Scientist: The target is the O-methyltransferase MdmC from leotiomyceta, and the site is a mostly helical patch of its surface. The binder is a nanobody.

Target: MAPKSPPTITASPRVISLLDKLHSQSQAQESTLSMYTFWIVYLLKSFFFGNFWSKKNDDYMRDKFIALEREKCEFIYLLARTIGARYIVEAGTSFGVSTTYLALAAGQNAHTQSARLEAKVIATEKEASKAAKARENWRIAGQEVEPWIKLLEGDLLETLPNELNNMDSIDMLLLDIWTPLALPTLQLLKPKLRPGAIVITDLTQIARGLYKELLDYIHDPKNGFRTMTTPFSGGLEMTVYLPEC

Starting binder: EVQLLESGGGEVQPGGSLRLSCAASGFTISDYVMSWYRQAPGKQREWVSTIFLDGFTSYAESVKGRFTISRDNAKNTLYLQMSSLRAEDTAVYYCATYGDPDGPNFKPLKGPYWGQGTLVTVKP

Folding the sequences together gives this model.
């Protein structure tokens, strides 16, 4: 095999080994016959009817152990390191894979930016079984990751309003949730976004019909955002909060 | 000047109903996410209900099915219709919006805008 590139992320072997395992588990689930059948049906419908990502497709994917792809996670890690993100919200934590990258970045930024060592990743997950697995994964990841995470279990439309008074300004928001919740979540959190904050939304191209209200909102300049779709699989929307001065 | 003025509180028997109003001035309520919170004596302020820009609504589990949030954009007024009231609903109720409605440059470190509150007492 050809020599490999230097690692994208800086982490202990413990964290790297965990992430390799979790990404492998996600890839294994994508290879099941059920997943192949799901994608074949989707592709056939898209061929005959165009953009055919529906509520049923979204509901099917919601229950699967499909982690955000490694390339997307590494991109988000590097973005968080670039902007010095220390206060991050993740809507849709699932099994905690992307959370691990965010917490790693936030903790590293806290150590390099000030003696106060302040950082926090607010994670959200409705399903108790997924939340339990996420906490186990973060415990395995250890001190580079776990101390920076506060997991809000339950319906985020309830847990986030109760958390707002405890939040500092948000540097980065990851939206990886059931698509009808994306815009309400952004609107709830918008008052806490700092100028220059980054909002990342997964699957905005493949599910663009379901994201119509979110996309209309972030493309309207009066709402204070500038946005582009990056060419990752299914589209990964990078949105920056740039309110007028 | 931004102002939120709650009214409509009072004493009520268990099972009764009240409608709370929040008259807003200095900004247009349909441009903001608006919420109701409540604070019982000796307890922390807790979230009750939210209405979003497109009219979507959400409720705390403790009030779901009994309370209805709404707004009248022409009157720039937020409402909370409360029914099937219980002793545990006794609290000062506040309407709230987050952010700085006065300026185009939102400063996320500022706290929320709150009204003065209106007291709801459900007699034992």
């Amino acid at each position: 095999m050809a020599p490999k590139s230097p690692p994208t992320i800086t982490a202990s072997p413990r964290v790297i080994s965990l992430l390799d395992k979790l990404h492998s588990q996600s890839q294994a689930q994508e290879s099941t016959l059920s997943m192949y059948t799901f994608w074949i049906v989707y592709l056939l419908k898209s061929f005959f009817f165009g953009n055919f990502w529906s509520k049923k497709n979204d509901d099917y994917m919601r229950d699967k152990f499909i982690a955000l792809e490694r390339e997307k996670c590494e991109f988000i890690y590097l973005l968080a390191r670039t902007i010095g993100a220390r206060y991050i919200v993740e809507a849709g934590t699932s099994f905690g894979v992307s959370t691990t990258y965010l917490a790693l970045a936030a903790g590293q930024n806290a150590h390099t930016q000030s003696a106060r060592l302040e950082a926090k990743v607010i994670a959200t997950e409705k399903e108790a079984s997924k939340a339990a697995k996420a906490r186990e994964n973060w415990r395995i990841a250890g001190q580079e990751v776990e101390p920076w995470i506060k997991l809000l279990e339950g319906d985020l439309l309830e847990t986030l309003p109760n958390e707002l008074n405890n939040m500092d300004s948000i540097d980065m928001l990851l939206l990886d949730i059931w698509t009808p919740l994306a815009l309400p979540t952004l609107q709830l959190l918008k008052p806490k976004l700092r100028p220059g904050a980054i909002v990342i939304t997964d699957l905005t191209q493949i599910a663009r019909g379901l994201y119509k209200e979110l996309l209309d909102y972030i493309h309207d300049p009066k709402n204070g955002f500038r946005t582009m779709t990056t060419p990752f699989s299914g589209g990964l929307e990078m949105t920056v909060y740039l309110p007028e001065c | 000047e931004v102002q939120l003025l709650e009214s409509g509180g009072g004493e009520v028997q268990p099972g009764g109903s009240l409608r709370l109003s929040c008259a807003a001035s200095g900004f247009t309520i349909s441009d903001y996410v608006m919420s109701w919170y409540r604070q019982a004596p000796g307890k922390q302020r807790e979230w009750v209900s939210t209405i979003f820009l497109d009219g979507f609504t959400s409720y705390a589990e403790s009030v779901k099915g009994r309370f209805t949030i709404s707004r009248d954009n022409a009157k720039n007024t937020l409402y909370l219709q409360m029914s099937s009231l219980r002793a545990e609903d006794t609290a000062v109720y506040y309407c709230a919006t987050y952010g700085d409605p006065d300026g185009p440059n939102f400063k996320p470190l500022k706290g929320p805008y709150w009204g003065q509150g209106t007291l709801v007492t459900v007699k034992p």

Colleague: Every structure and outcome here is computed, not measured. Numbering runs sequentially along each chain, not by an antibody scheme.

Scientist: True or false: Leu53Arg, in the binder's CDR2, would cost it some binding.

Colleague: True; predicted binding falls sharply. Leu53 rests against the target's Gln187, whereas the arginine candidate has no reliable pose. A long, charged side chain may fit poorly there.

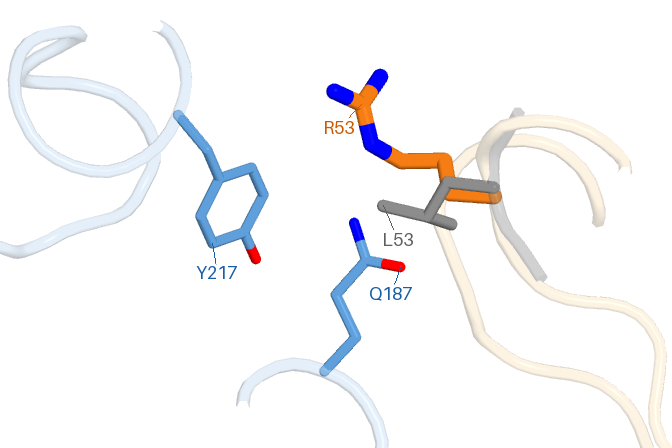
Leu53Arg overlaid on the earlier pose, with the old side chain gray, the new one orange, and target residues Gln187 and Tyr217 blue. Throughout, dashed lines are the polar contacts of just the one model drawn; some don't hold up in repeat predictions, and the text doesn't count them.

Scientist: Say whether Thr50Val, also in CDR2, raises binding.

Colleague: It doesn't; it greatly lowers predicted binding. Thr50 only grazes the target's Leu188, yet with valine the binder cannot be placed confidently. The two are similar in size, so the hydroxyl may matter, though the contacts don't show how.

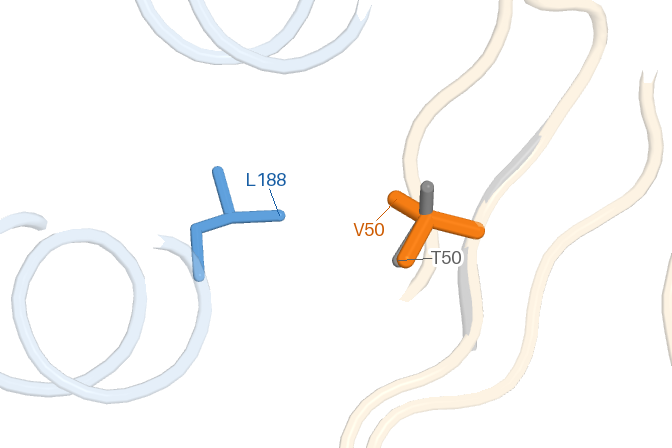
Thr50Val overlaid on the earlier pose, beside target Leu188.

Scientist: Does Tyr98Phe, in CDR3, make a better or a worse binder?

Colleague: A far worse one, by prediction. Tyr98 lies against the target's Leu164 and Pro191 and hydrogen-bonds to its Asn165. Phenylalanine keeps the ring but yields no convincing pose, suggesting that the hydroxyl matters.

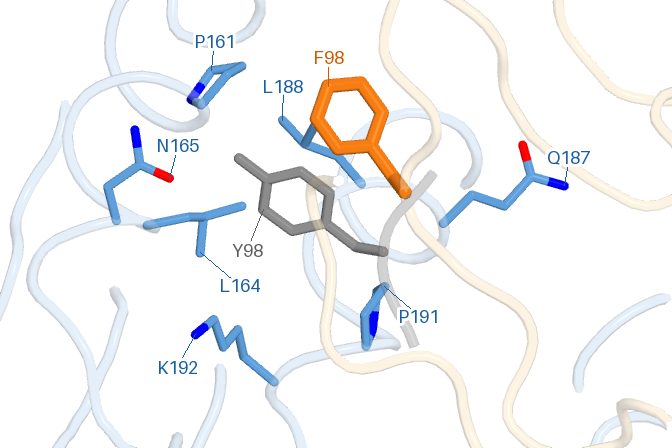
Tyr98Phe among target residues including Leu164, Asn165 and Pro191.

Scientist: Does Val33Tyr, in CDR1, undermine what the running best does well?

Colleague: Yes, it severely undermines modelled binding. Val33 sits against the target's Gln187, and with tyrosine the binder's placement becomes uncertain. The large ring probably lacks room.

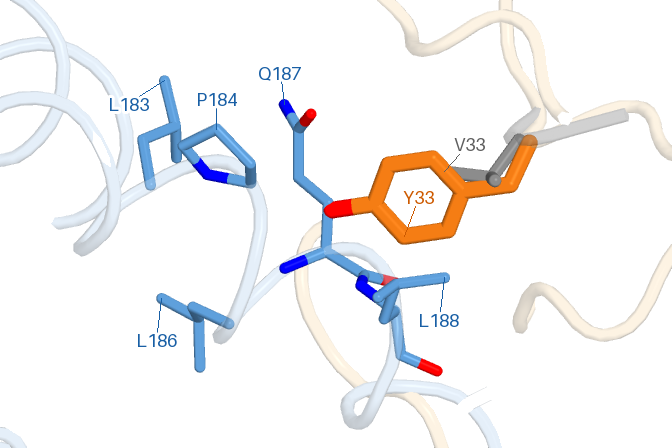
Val33Tyr overlaid on the earlier pose, near target Pro184, Gln187 and Leu188.

Scientist: True or false: Tyr98Lys, in CDR3, would cost binding.

Colleague: True; the expected loss is large, and no dependable pose emerges. A flexible, charged lysine seems a poor substitute for tyrosine's ring against the target's Leu164 and Pro191, or for its hydrogen bond to Asn165.

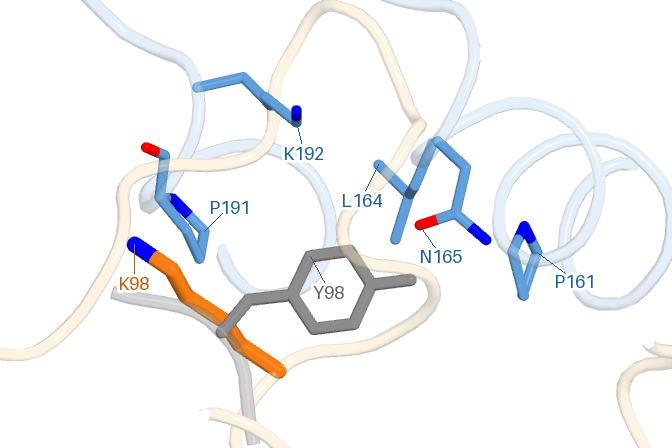
Tyr98Lys overlaid on the earlier pose, near target Leu164, Asn165 and Pro191.

Scientist: Say whether Phe106Leu, in CDR3, raises binding.

Colleague: It does in the predictions, and this candidate becomes the running best. Neither residue keeps a steady contact with the target, so contacts don't explain the gain. Perhaps the smaller side chain suits the loop's shape.

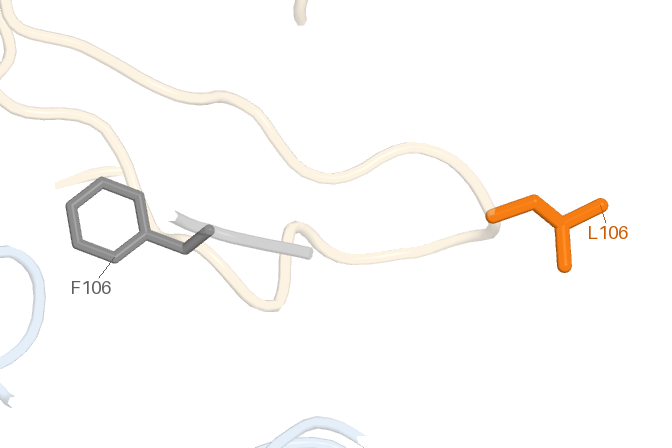
Phe106Leu with the old binder overlaid on the new pose and no target residue close enough to draw.

Scientist: With Leu106 carried forward, does Phe52Ile in CDR2 make a better or a worse binder?

Colleague: A much worse one, as modelled. Phe52 presses against the target's Pro184 and Leu188, while isoleucine leaves the pose unresolved. It is still hydrophobic, but its branched shape probably cannot cover that surface as a flat ring does.

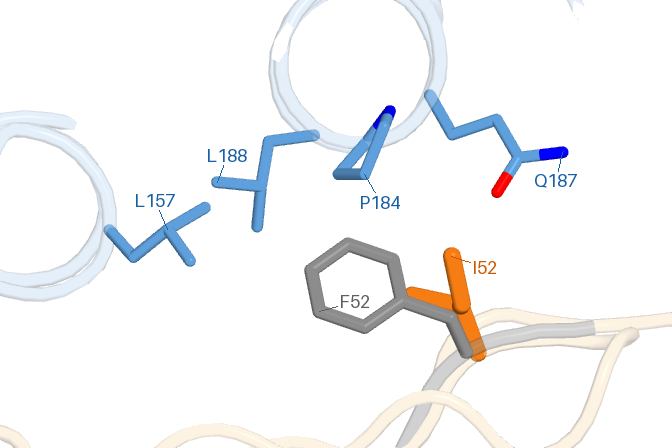
Phe52Ile overlaid on the earlier pose, near target Leu157, Pro184 and Leu188.

Scientist: Does Asp100Pro, in CDR3, undermine the running best?

Colleague: Yes, predicted binding drops steeply. Asp100 leans on the target's Lys190; proline makes no lasting contact, and the binder shifts. Losing the negative charge beside lysine, or constraining the backbone, could be responsible.

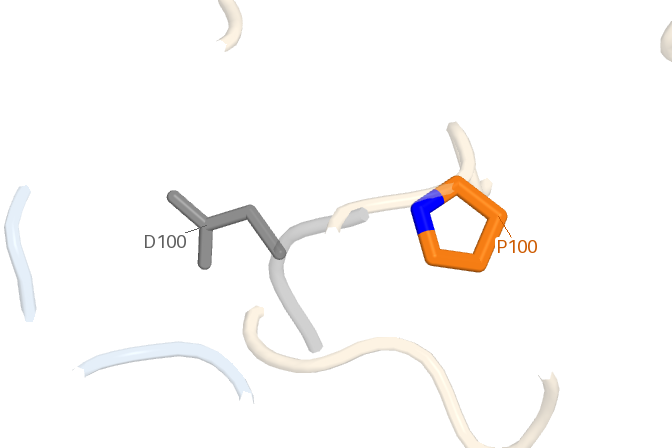
Asp100Pro with the old binder overlaid on the new pose and no target residue close enough to draw.

Scientist: True or false: Leu53Ser, in CDR2, would cost binding.

Colleague: True, and the computed loss is large. Leu53 only brushes the target's Gln187 in the running best, yet serine gives no trustworthy pose. Together with arginine, this hints at a need for a nonpolar side chain, although so light a contact explains little.

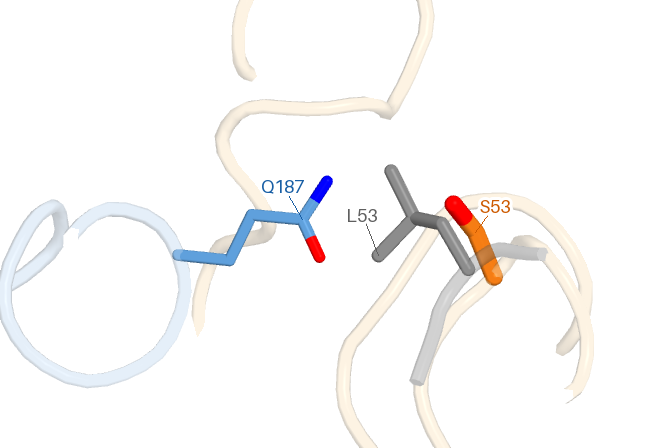
Leu53Ser overlaid on the earlier pose, beside target Gln187.

Scientist: Say whether Lys107Pro, in CDR3, raises binding.

Colleague: It does, by prediction, so Pro107 joins Leu106 in the running best. Neither lysine nor proline touches the target consistently. Proline might hold the loop in a useful shape, but the contacts offer no explanation.

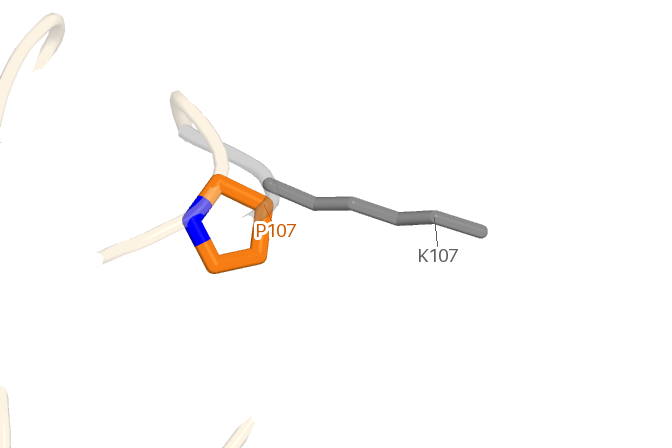
Lys107Pro, with no target residue near enough to show.

Scientist: Does Asp102Trp, in CDR3, turn this into a better or a worse binder?

Colleague: A far worse one, the predictions say. Asp102 lies against the target's Tyr241 and Pro243, while the tryptophan candidate cannot be placed reliably. Its bulk may be too much for this spot.

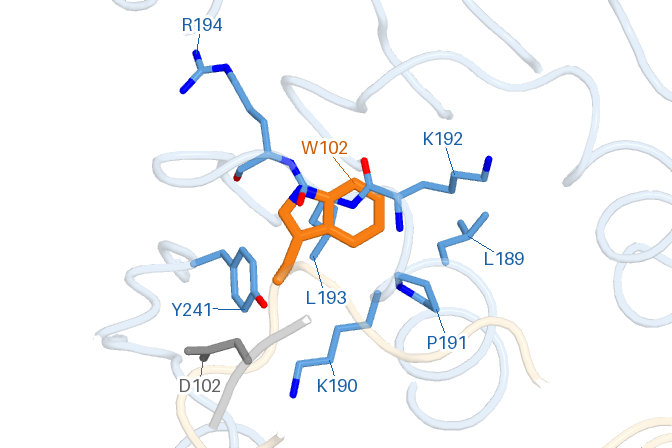
Asp102Trp overlaid on the earlier pose, near target Lys190, Arg194 and Tyr241.

Scientist: Does Tyr98Val, in CDR3, undermine what the running best does well?

Colleague: Yes, modelled binding is much weaker. Tyr98 now nestles against the target's Leu164, Pro191 and Lys192, whereas valine merely skims Leu164, Leu188 and Pro191. The pose moves, and the binder's Asp102 loses contact with the target's Tyr241. Valine probably lacks tyrosine's reach.

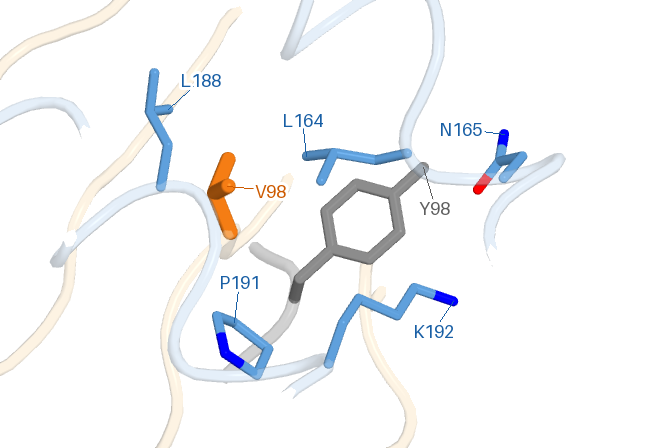
Tyr98Val among target residues including Leu164, Leu188, Pro191 and Lys192.

Scientist: True or false: Asp102Ser, in CDR3, would cost binding.

Colleague: False; it gains predicted binding, and the replacement is kept in the running best. Aspartate's contacts with the target's Tyr241 and Pro243 give way to light touches on its Lys190, Tyr217, Lys222 and Asn223. Given the tryptophan result, a small, neutral side chain may let the loop settle more comfortably.

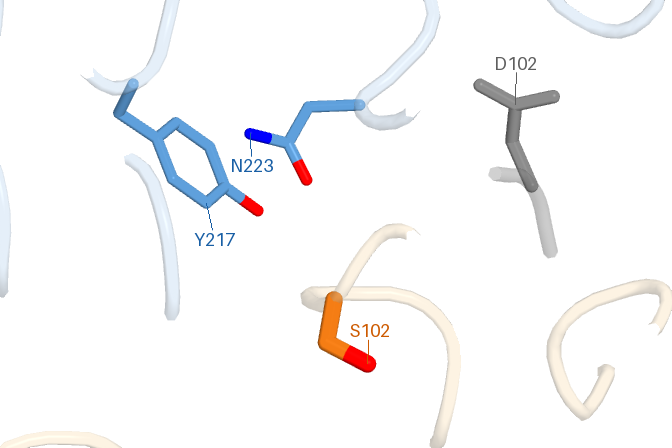
Asp102Ser with the old binder overlaid on the new pose, near target Tyr217 and Asn223.

Scientist: Say whether Asp100Pro raises binding now that the binder carries Pro107 and Ser102.

Colleague: It doesn't; expected binding is again far lower. Here Asp100 sits against the target's Lys190 and Pro191, makes a salt bridge and a backbone hydrogen bond with Lys190, and hydrogen-bonds to Tyr241. Proline gives no credible pose, plausibly because its rigid, uncharged ring cannot replace the carboxylate.

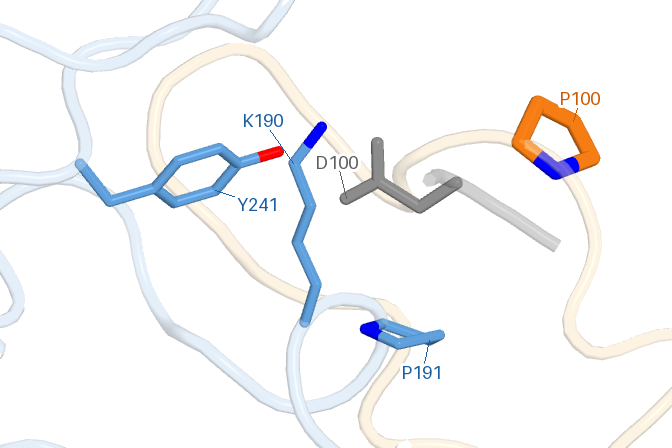
Asp100Pro overlaid on the earlier pose, near target Lys190, Pro191 and Tyr241.

Scientist: Which candidate ranks highest overall?

Colleague: The one combining Phe106Leu, Lys107Pro and Asp102Ser. Its predicted binding is far better than the starting design's, and its interface is modelled with confidence.

Final binder: EVQLLESGGGEVQPGGSLRLSCAASGFTISDYVMSWYRQAPGKQREWVSTIFLDGFTSYAESVKGRFTISRDNAKNTLYLQMSSLRAEDTAVYYCATYGDPSGPNLPPLKGPYWGQGTLVTVKP

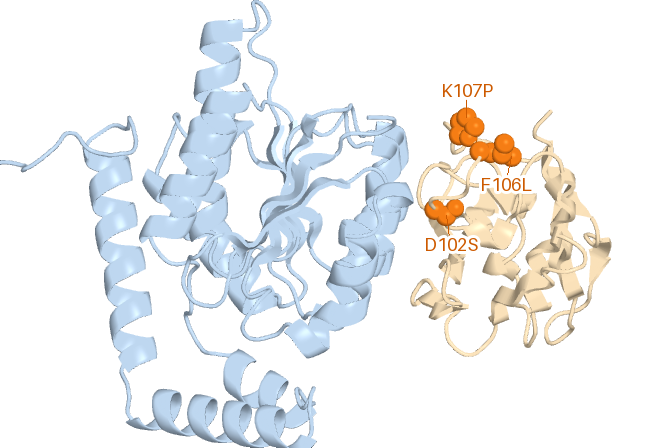
The final complex, with the target pale blue, the binder pale orange, and Phe106Leu, Lys107Pro and Asp102Ser as orange spheres.

Scientist: What does this target want from a binder?

Colleague: The predictions favor aromatic side chains over the nonpolar parts of its helices. The binder's Phe52 covers the target's Pro184 and Leu188, and its Tyr98 meets the target's Leu164, Pro191 and Lys192. Tyrosine beats every alternative tried at 98, although its hydrogen bond to Asn165 is absent from the final interface.

The binder's Tyr37, Trp47, Phe56, Ser58 and Glu61 engage the target's stretch from Leu157 to Asn162, but no candidate tests their preferences. The binder's Asp100 supplies a negative charge opposite the target's Lys190, while the backbone of neighboring Pro101 hydrogen-bonds to that lysine and the target's Tyr217.

Elsewhere in the binder, the predictions favor compact valine at 33, threonine at 50, leucine at 53 and small serine at 102, with leucine at 106 and proline at 107 apparently helping indirectly. They disfavor bulky rings at 33 or 102, valine at 50, arginine or serine at 53, proline at 100, and giving up Phe52 or Tyr98.